# Fitting a nanobody to the helical face of an alpha-beta barrel protein

This site on a stress responsive alpha-beta barrel domain protein from Gammaproteobacteria poses a problem of mixed chemistry. Its helices display small and medium hydrophobic side chains among glutamines and charged residues, with a tryptophan on a nearby strand. A binder must cover the greasy surface without leaving buried polar groups unpartnered.

Here a nanobody is edited step by step, and each design is compared with the baseline, the best design so far. All structures and binding effects are computed, and none is measured.

Target sequence: MIKGAVKRNMILHIVLFTFKKPYNWSSPVALEAEEITRNHPLHISEIRGWVCGRNVADRAVAADFVVLGMFDSQQDVAAYLVHDNHQVGVEKWKAIAEWNVVDIDLNSDLSHAYGLLQSLGIK

Starting nanobody: QLQLVESGGGLVQAGGSLRLSCTASGSPYLEGWFRQGPGKEREFVAYIWVSDGDTYYADSVKGRFTISRDNAKNTLYLQMNSLKSEDTAVYYCAAIDQDGHDALVWGKGTRVTVSS

Co-folded model of the target and the binder:
Amino acid sequence: MIKGAVKRNMILHIVLFTFKKPYNWSSPVALEAEEITRNHPLHISEIRGWVCGRNVADRAVAADFVVLGMFDSQQDVAAYLVHDNHQVGVEKWKAIAEWNVVDIDLNSDLSHAYGLLQSLGIK
Amino acid sequence: QLQLVESGGGLVQAGGSLRLSCTASGSPYLEGWFRQGPGKEREFVAYIWVSDGDTYYADSVKGRFTISRDNAKNTLYLQMNSLKSEDTAVYYCAAIDQDGHDALVWGKGTRVTVSS
Repeated sequence: MIKGAVKRNMILHIVLFTFKKPYNWSSPVALEAEEITRNHPLHISEIRGWVCGRNVADRAVAADFVVLGMFDSQQDVAAYLVHDNHQVGVEKWKAIAEWNVVDIDLNSDLSHAYGLLQSLGIK
Repeated sequence: QLQLVESGGGLVQAGGSLRLSCTASGSPYLEGWFRQGPGKEREFVAYIWVSDGDTYYADSVKGRFTISRDNAKNTLYLQMNSLKSEDTAVYYCAAIDQDGHDALVWGKGTRVTVSS
């Protein structure tokens, strides 16, 4: 058992949402989904860092919305995924969007990852 | 759609063992067991990641309970050993499907009663 020791594989959790037709940022339900997602850190203590943003690219391959979440472990990602507050967000998004997920194990190279996040103004 | 069917609950004496089963009809990627004791809120018991079998346990059950899967039968298990009266609860299987929805689906629950 290694809980409490510095054996953590920090996880960068990345989600890209793409709206289903006819939804877009003019849709009230899209604004609601965004607000719920932006507020997850107020309710979910496992979230160590959280950034959300709307796409600004005019490209066919672009998604519409991104979430970047930092977690101390895969176990904390699991706790976040099953959390009631997260599940409210899931219900709102599944009605209006599809999404893709990438979880990156940061292998304790935290200086490189933090440097990038700091240079982007992400906390 | 993802559906979950639990079985294996029952009455058992303290110190005894019981195995719960949960058969899924979809393709889960994160599965778990939760429980709700009399007059208490539902609490986490254990998770398993389907792809690599990684597990996580609540502190109250570590060393006594083991979560596992039979991938061929799409069935989740919870082996409960050294049972205590505090383990009395309705146990729920829960899962998140691989279909990209991330919605948490719950089973109906199976009752476990630990008697002295």

Residues are numbered sequentially along each chain, with no antibody numbering scheme.

## The CDR3 loop and the target's helices

Design 1 makes the edit A103→V in CDR3, the nanobody's third binding loop. The alanine only grazes target Q87, V90, E91 and K94. Predicted binding is essentially unchanged, and the edit is dropped. Valine settles against target V90 and K94, but binder D102 stops packing against target W99, so gain and loss may cancel.

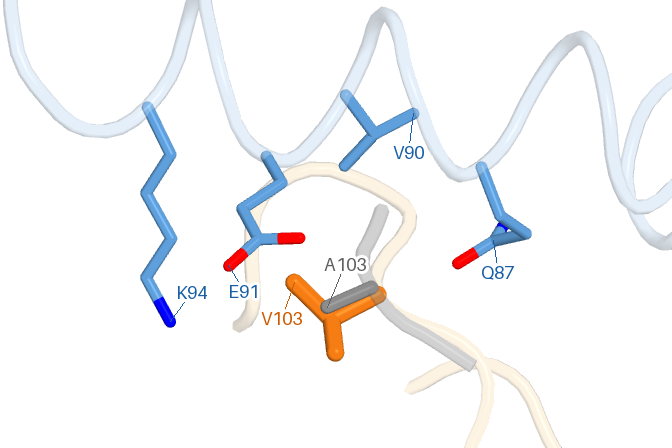
A103→V beside target Q87, V90, E91 and K94, with the old side chain gray, the new one orange and target residues blue. Only one of the repeated predictions is pictured each time, with dashes for its possible hydrogen bonds; only those that persist from model to model count as bonds in the text.

Design 2 pairs L30→V with L104→Y. Binder L30 rests on target A78 and L81, while L104 lies against target V82 and Q87 and makes a backbone hydrogen bond to Q87. The pair is predicted to diminish binding greatly. The model cannot place the nanobody reliably, so there are no new contacts to read, and either edit could be responsible.

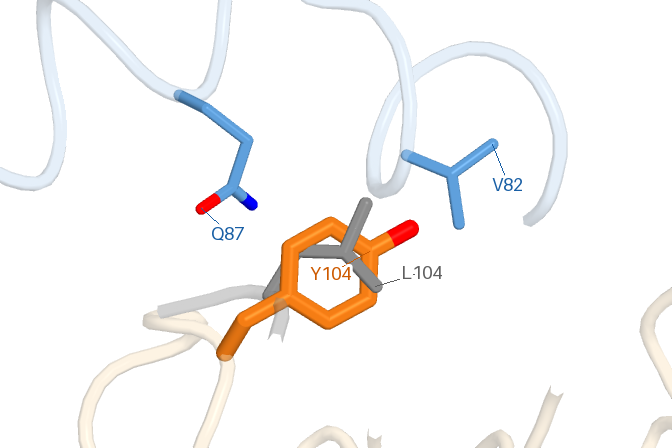
L104→Y with target V82 and Q87.

Design 3 combines A103→V with Q98→L. Binder A103 lightly touches the target, and binder Q98 has no lasting contact. The predicted effect is neutral, so neither edit is kept. L98 also finds no steady partner, and valine again meets target V90 and K94. Binder D102 loses both its packing and its hydrogen bond with target W99, perhaps offsetting that gain.

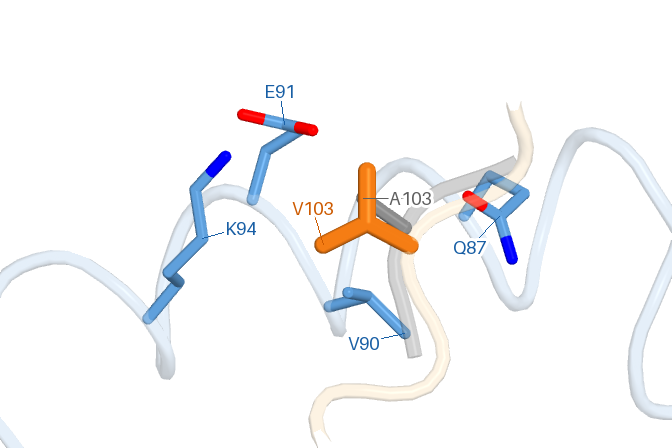
A103→V among target Q87, V90, E91 and K94.

Design 4 makes L104→Y alone, replacing the leucine that sits against target V82 and Q87. It is a far poorer predicted binder, with no dependable placement. Tyrosine is therefore enough to cause a large loss, possibly because its long, rigid ring does not fit the space that leucine occupies.

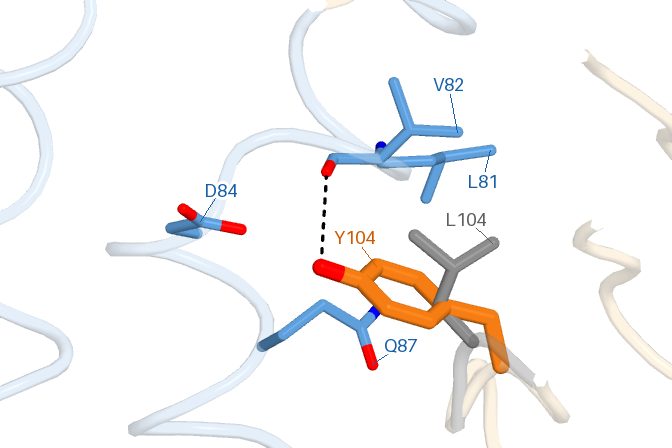
L104→Y near target L81, V82, D84 and Q87.

Design 5 joins D97→E, at a position without steady target contact, to A103→P, where alanine skims the target from Q87 to K94. It underperforms in silico. Proline contacts target E91 and K94, binder H101 hydrogen-bonds to the backbone of target W99, and binder D102 forms a salt bridge with K94. However, D102 gives up its backbone hydrogen bond to target Q87 and its contacts with W99. The new arrangement seems to be worth less than the old.

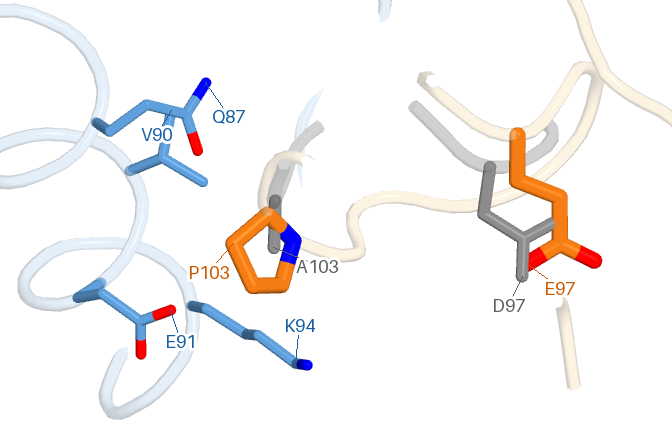
A103→P and D97→E with target Q87, V90, E91 and K94.

## The rim near target L81 and W99

Design 6 introduces Y29→K, where the tyrosine just brushes target L81. By the model, this nanobody is less likely to bind, and its position on the target is uncertain. So faint a contact hardly explains the loss, though the ring may help shape the loop that carries binder L30.

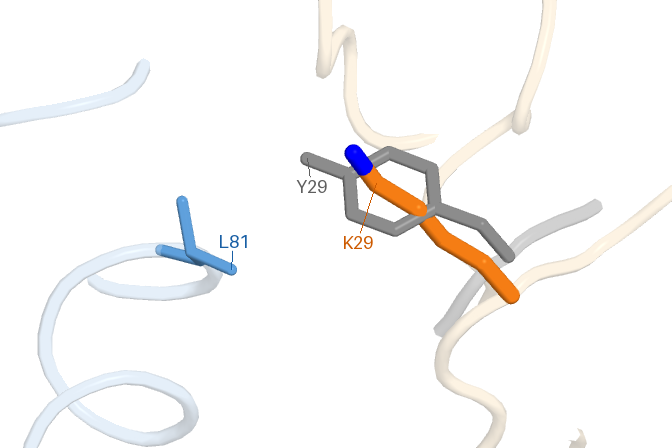
Y29→K next to target L81.

In design 7, H101→F replaces a histidine in glancing contact with target V90, K94 and W99. The predicted effect is negative. Phenylalanine does lie against W99, so the contacts leave the result unexplained. Histidine's polar ring may be better suited to an edge with charged neighbours.

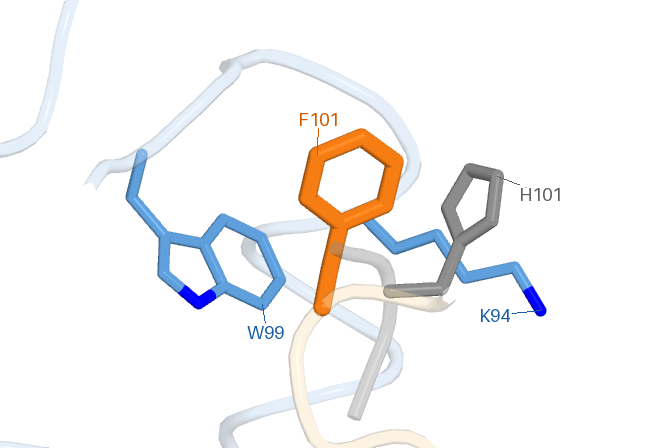
H101→F beside target K94 and W99.

## The helix from target Q74 to V82

Design 8 applies Y47→L and D97→E to the baseline, which is still the starting nanobody. Binder Y47 covers target A78, A79 and V82, whereas D97 has no stable target partner. The result is a far better predicted binder, and both edits enter the baseline.

Leucine keeps the contacts with target A78 and V82, E97 makes no steady contact, and binder D54 gains a hydrogen bond to target Q75. A smaller hydrophobic side chain may let the helix seat more comfortably, although neither edit is tested alone and the credit belongs to the pair.

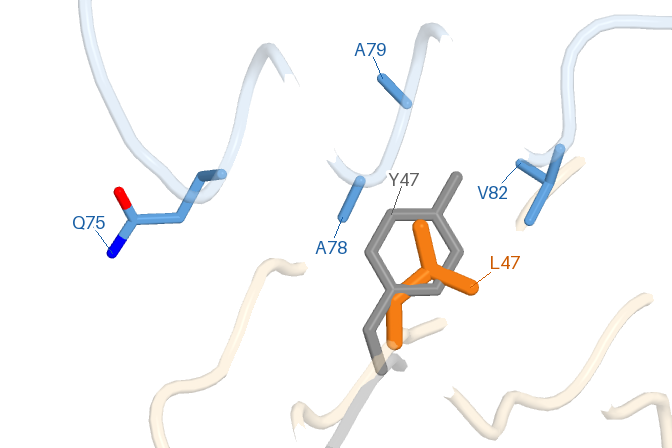
Y47→L facing target Q75, A78, A79 and V82.

Design 9 makes L30→F, enlarging the side chain that rests on target A78 and L81. This is predicted to diminish binding sharply, and no trustworthy complex emerges. Since phenylalanine is also hydrophobic, the position probably depends on leucine's particular shape.

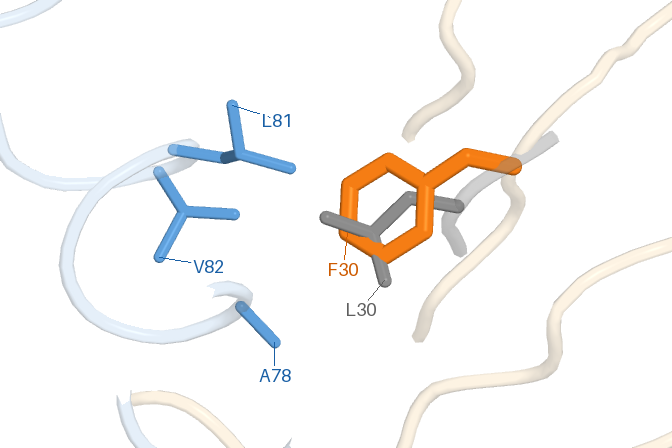
L30→F with target A78, L81 and V82.

Design 10 carries Y56→E, at a tyrosine that leans on target Q75. It is a poorer predicted binder. Glutamate still touches Q75, but it offers less surface than the ring, and its charge may be unwelcome near target E46 and D76.

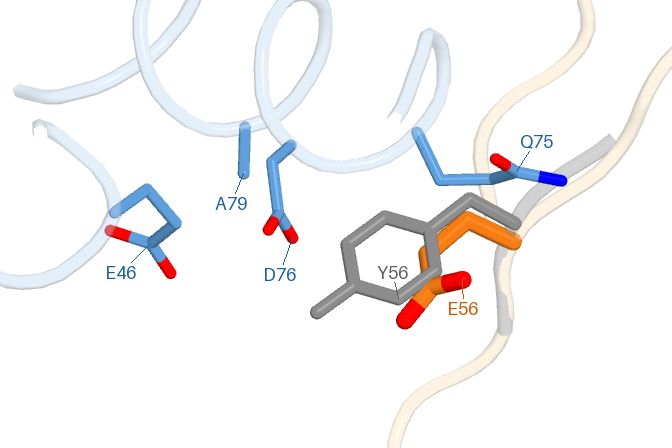
Y56→E near target E46, Q75, D76 and A79.

## Binder positions 103 and 104

Design 11 combines A103→R and L104→Y. The alanine sits loosely by target Q87, V90, E91 and K94, and the leucine contacts target V82 and Q87. The design underperforms badly in silico, and the model finds no convincing way to seat it. Tyrosine alone does the same in design 4, so arginine's effect cannot be judged.

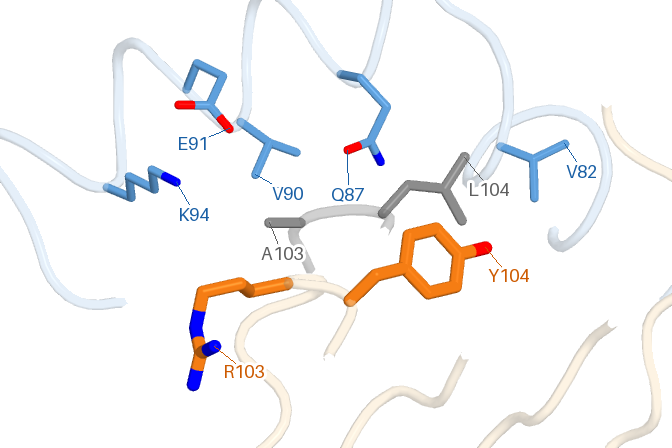
L104→Y and A103→R with target V82, Q87, V90, E91 and K94.

Design 12 makes A103→V at that same loosely touching alanine, now with L47 and E97 present. The edit is predicted to boost binding and joins the baseline. Valine rests against target K94, plausibly on the hydrocarbon part of the lysine. The contacts do not explain why it helps here after being neutral in design 1, but the comparison shows that an edit's predicted value can depend on the rest of the sequence.

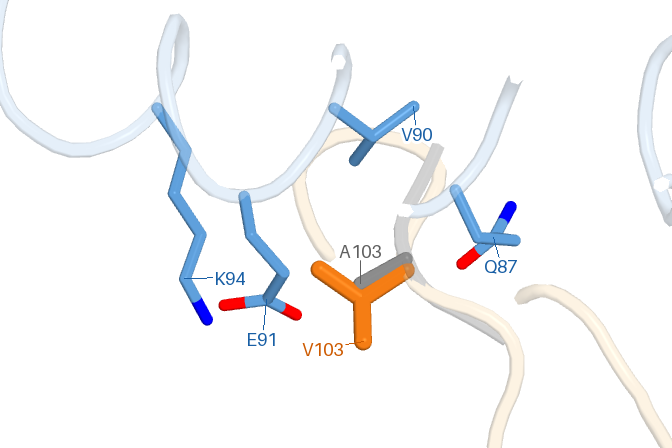
A103→V alongside target Q87, V90, E91 and K94.

Design 13 brings together L30→W and L104→R, replacing the leucines that cover target A78 and L81, and V82 and Q87, respectively. The predicted effect is strongly negative, and the binding geometry is left unresolved. Both side chains are larger than leucine and arginine adds a charge, so either could disrupt a close hydrophobic fit.

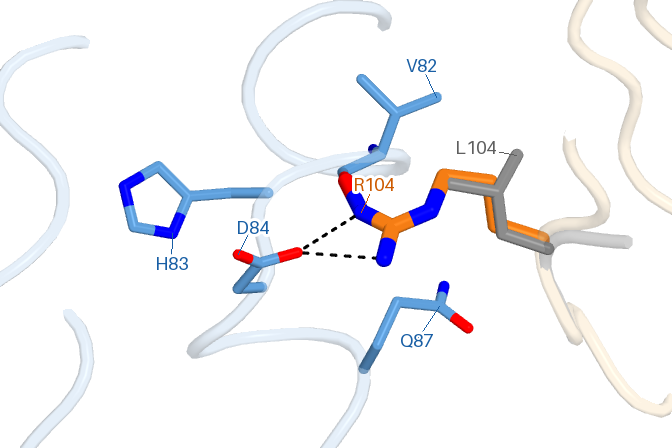
L104→R near target V82, H83, D84 and Q87.

Design 14 couples D54→A with L104→V. The aspartate hydrogen-bonds to target Q75, and the leucine meets target V82 and Q87. By the model, this design is much less likely to bind. Alanine loses the Q75 bond, while valine keeps leucine's partners and backbone hydrogen bond. A new salt bridge between binder R42 and target D84 does not make up the difference. The cost could come from the missing bond, the shorter side chain at 104, or both.

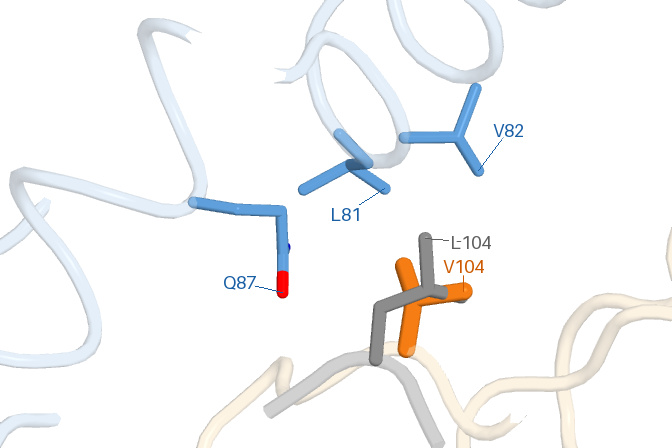
L104→V with target L81, V82 and Q87.

## Across the interface, from target Q74 to W99

Design 15 makes L30→Y and D102→N. Binder L30 contacts target A78 and L81. D102 lies against target V90 and W99, hydrogen-bonds to W99 and makes a backbone hydrogen bond to Q87. This is a much poorer predicted binder, with no reliable bound arrangement. Given the result for phenylalanine, a ring at position 30 may suffice to explain it, leaving asparagine's effect unknown.

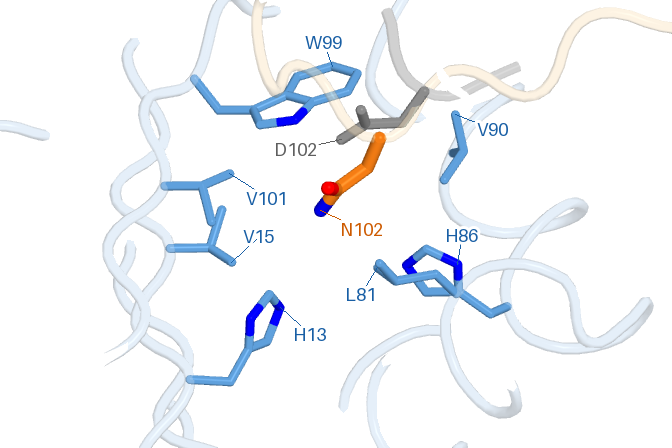
D102→N among target H13, V15, L81, H86, V90, W99 and V101.

Design 16 introduces W49→Q and D54→E. In the baseline, W49 spans target Q74, V77, A78 and L81 and hydrogen-bonds to the Q74 backbone, while D54 bonds to target Q75. Together the edits are predicted to diminish binding.

Glutamine only skims target Q74 and A78, and glutamate trades Q75 for a salt bridge with target R8. Hydrogen bonds from binder D52 to target Q74 and from binder D102 to target W99 also disappear. One new charge pair probably cannot replace a broad ring and several polar contacts.

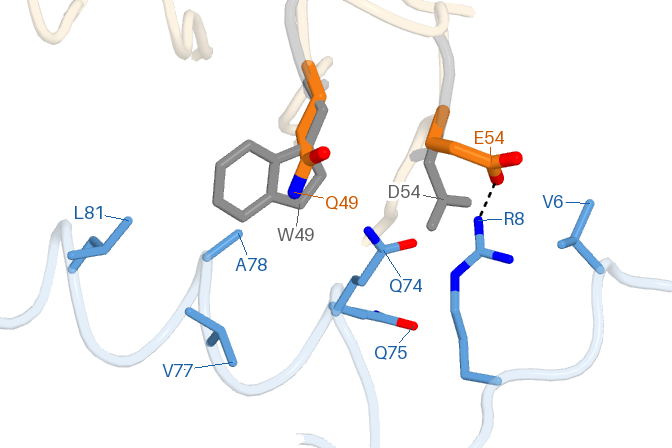
W49→Q and D54→E with target V6, R8, Q74, Q75, V77, A78 and L81.

Design 17 pairs L47→E with Y56→R. The leucine touches target A78 and V82, and the tyrosine now touches target Q75 and A79. The pair underperforms in silico. Arginine retains both of tyrosine's partners, but glutamate loses V82. A carboxylate is costly to bury against hydrophobic residues, which is one likely reason, though arginine may contribute.

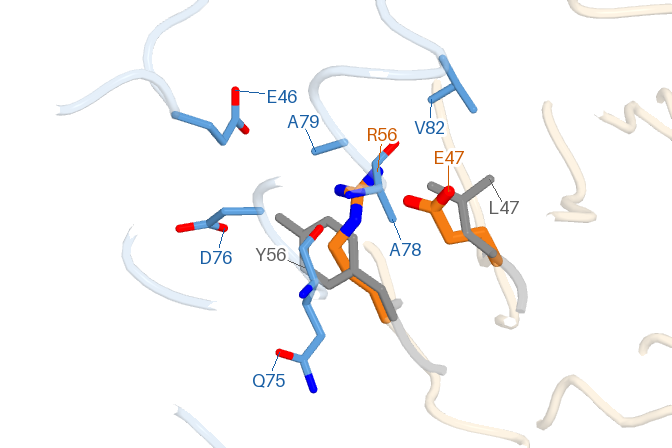
Y56→R and L47→E near target E46, Q75, D76, A78, A79 and V82.

In design 18, L104→T replaces the leucine lying against target V82 and Q87. The model finds this nanobody far less likely to bind and cannot settle on a placement. Threonine is shorter and more polar than leucine. With tyrosine also disfavoured, the position appears to need a close match in both size and hydrophobicity.

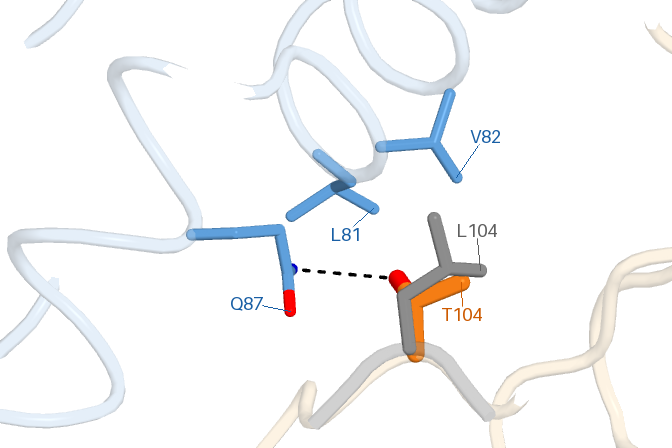
L104→T beside target L81, V82 and Q87.

Design 19 makes V103→P, where valine rests against target K94. The predicted effect is large and negative. As in design 5, proline meets target E91 and K94, binder H101 bonds to the backbone of target W99, and binder D102 forms a salt bridge with K94. D102 loses its backbone hydrogen bond to target Q87 and its contact with V90, and binder D52 loses its bond to target Q74. Proline's constrained backbone probably bends the loop away from a more favourable shape.

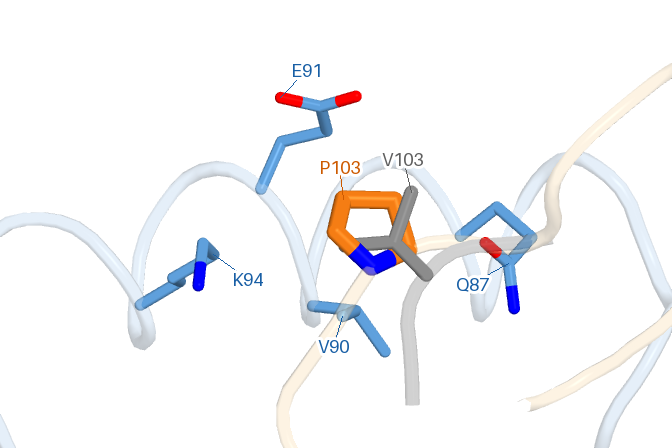
V103→P with target Q87, V90, E91 and K94.

## The whole interface

The best design overall is design 12, carrying Y47→L, D97→E and A103→V. It is a far better predicted binder than the starting nanobody, although confidence in its modelled interface is only moderate.

Final nanobody: QLQLVESGGGLVQAGGSLRLSCTASGSPYLEGWFRQGPGKEREFVALIWVSDGDTYYADSVKGRFTISRDNAKNTLYLQMNSLKSEDTAVYYCAAIEQDGHDVLVWGKGTRVTVSS

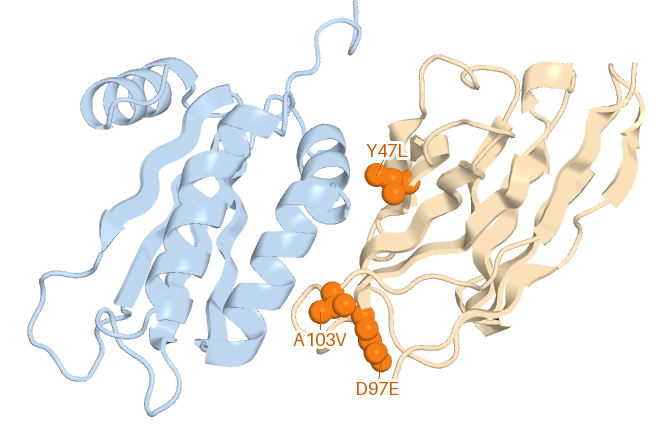
The final complex, with the target pale blue, the binder pale orange and the side chains that differ from the start as orange spheres.

The predictions favor a closely fitted hydrophobic surface over target A78, L81 and V82, supplied by binder L30, F34, L47, W49, I96 and L104. Leucine is preferred at 30 and 104, where every design that replaces it is predicted to bind far more weakly. Leucine at 47 is favored in combination with E97, and with those two present, so is valine at 103 against target K94.

Around this core, the favored design hydrogen-bonds to the target's glutamines: binder W49 and D52 to Q74, D54 to Q75, and D102 and L104 through backbone bonds to Q87. It also keeps binder Y29 and Y56, and holds binder H101 and D102 against target W99.

The predictions argue against aromatic rings at 30 or 104, threonine at 104, phenylalanine at 101, proline at 103, lysine at 29 and glutamate at 56. They also counsel caution about a new salt bridge that comes at the price of established packing and hydrogen bonds.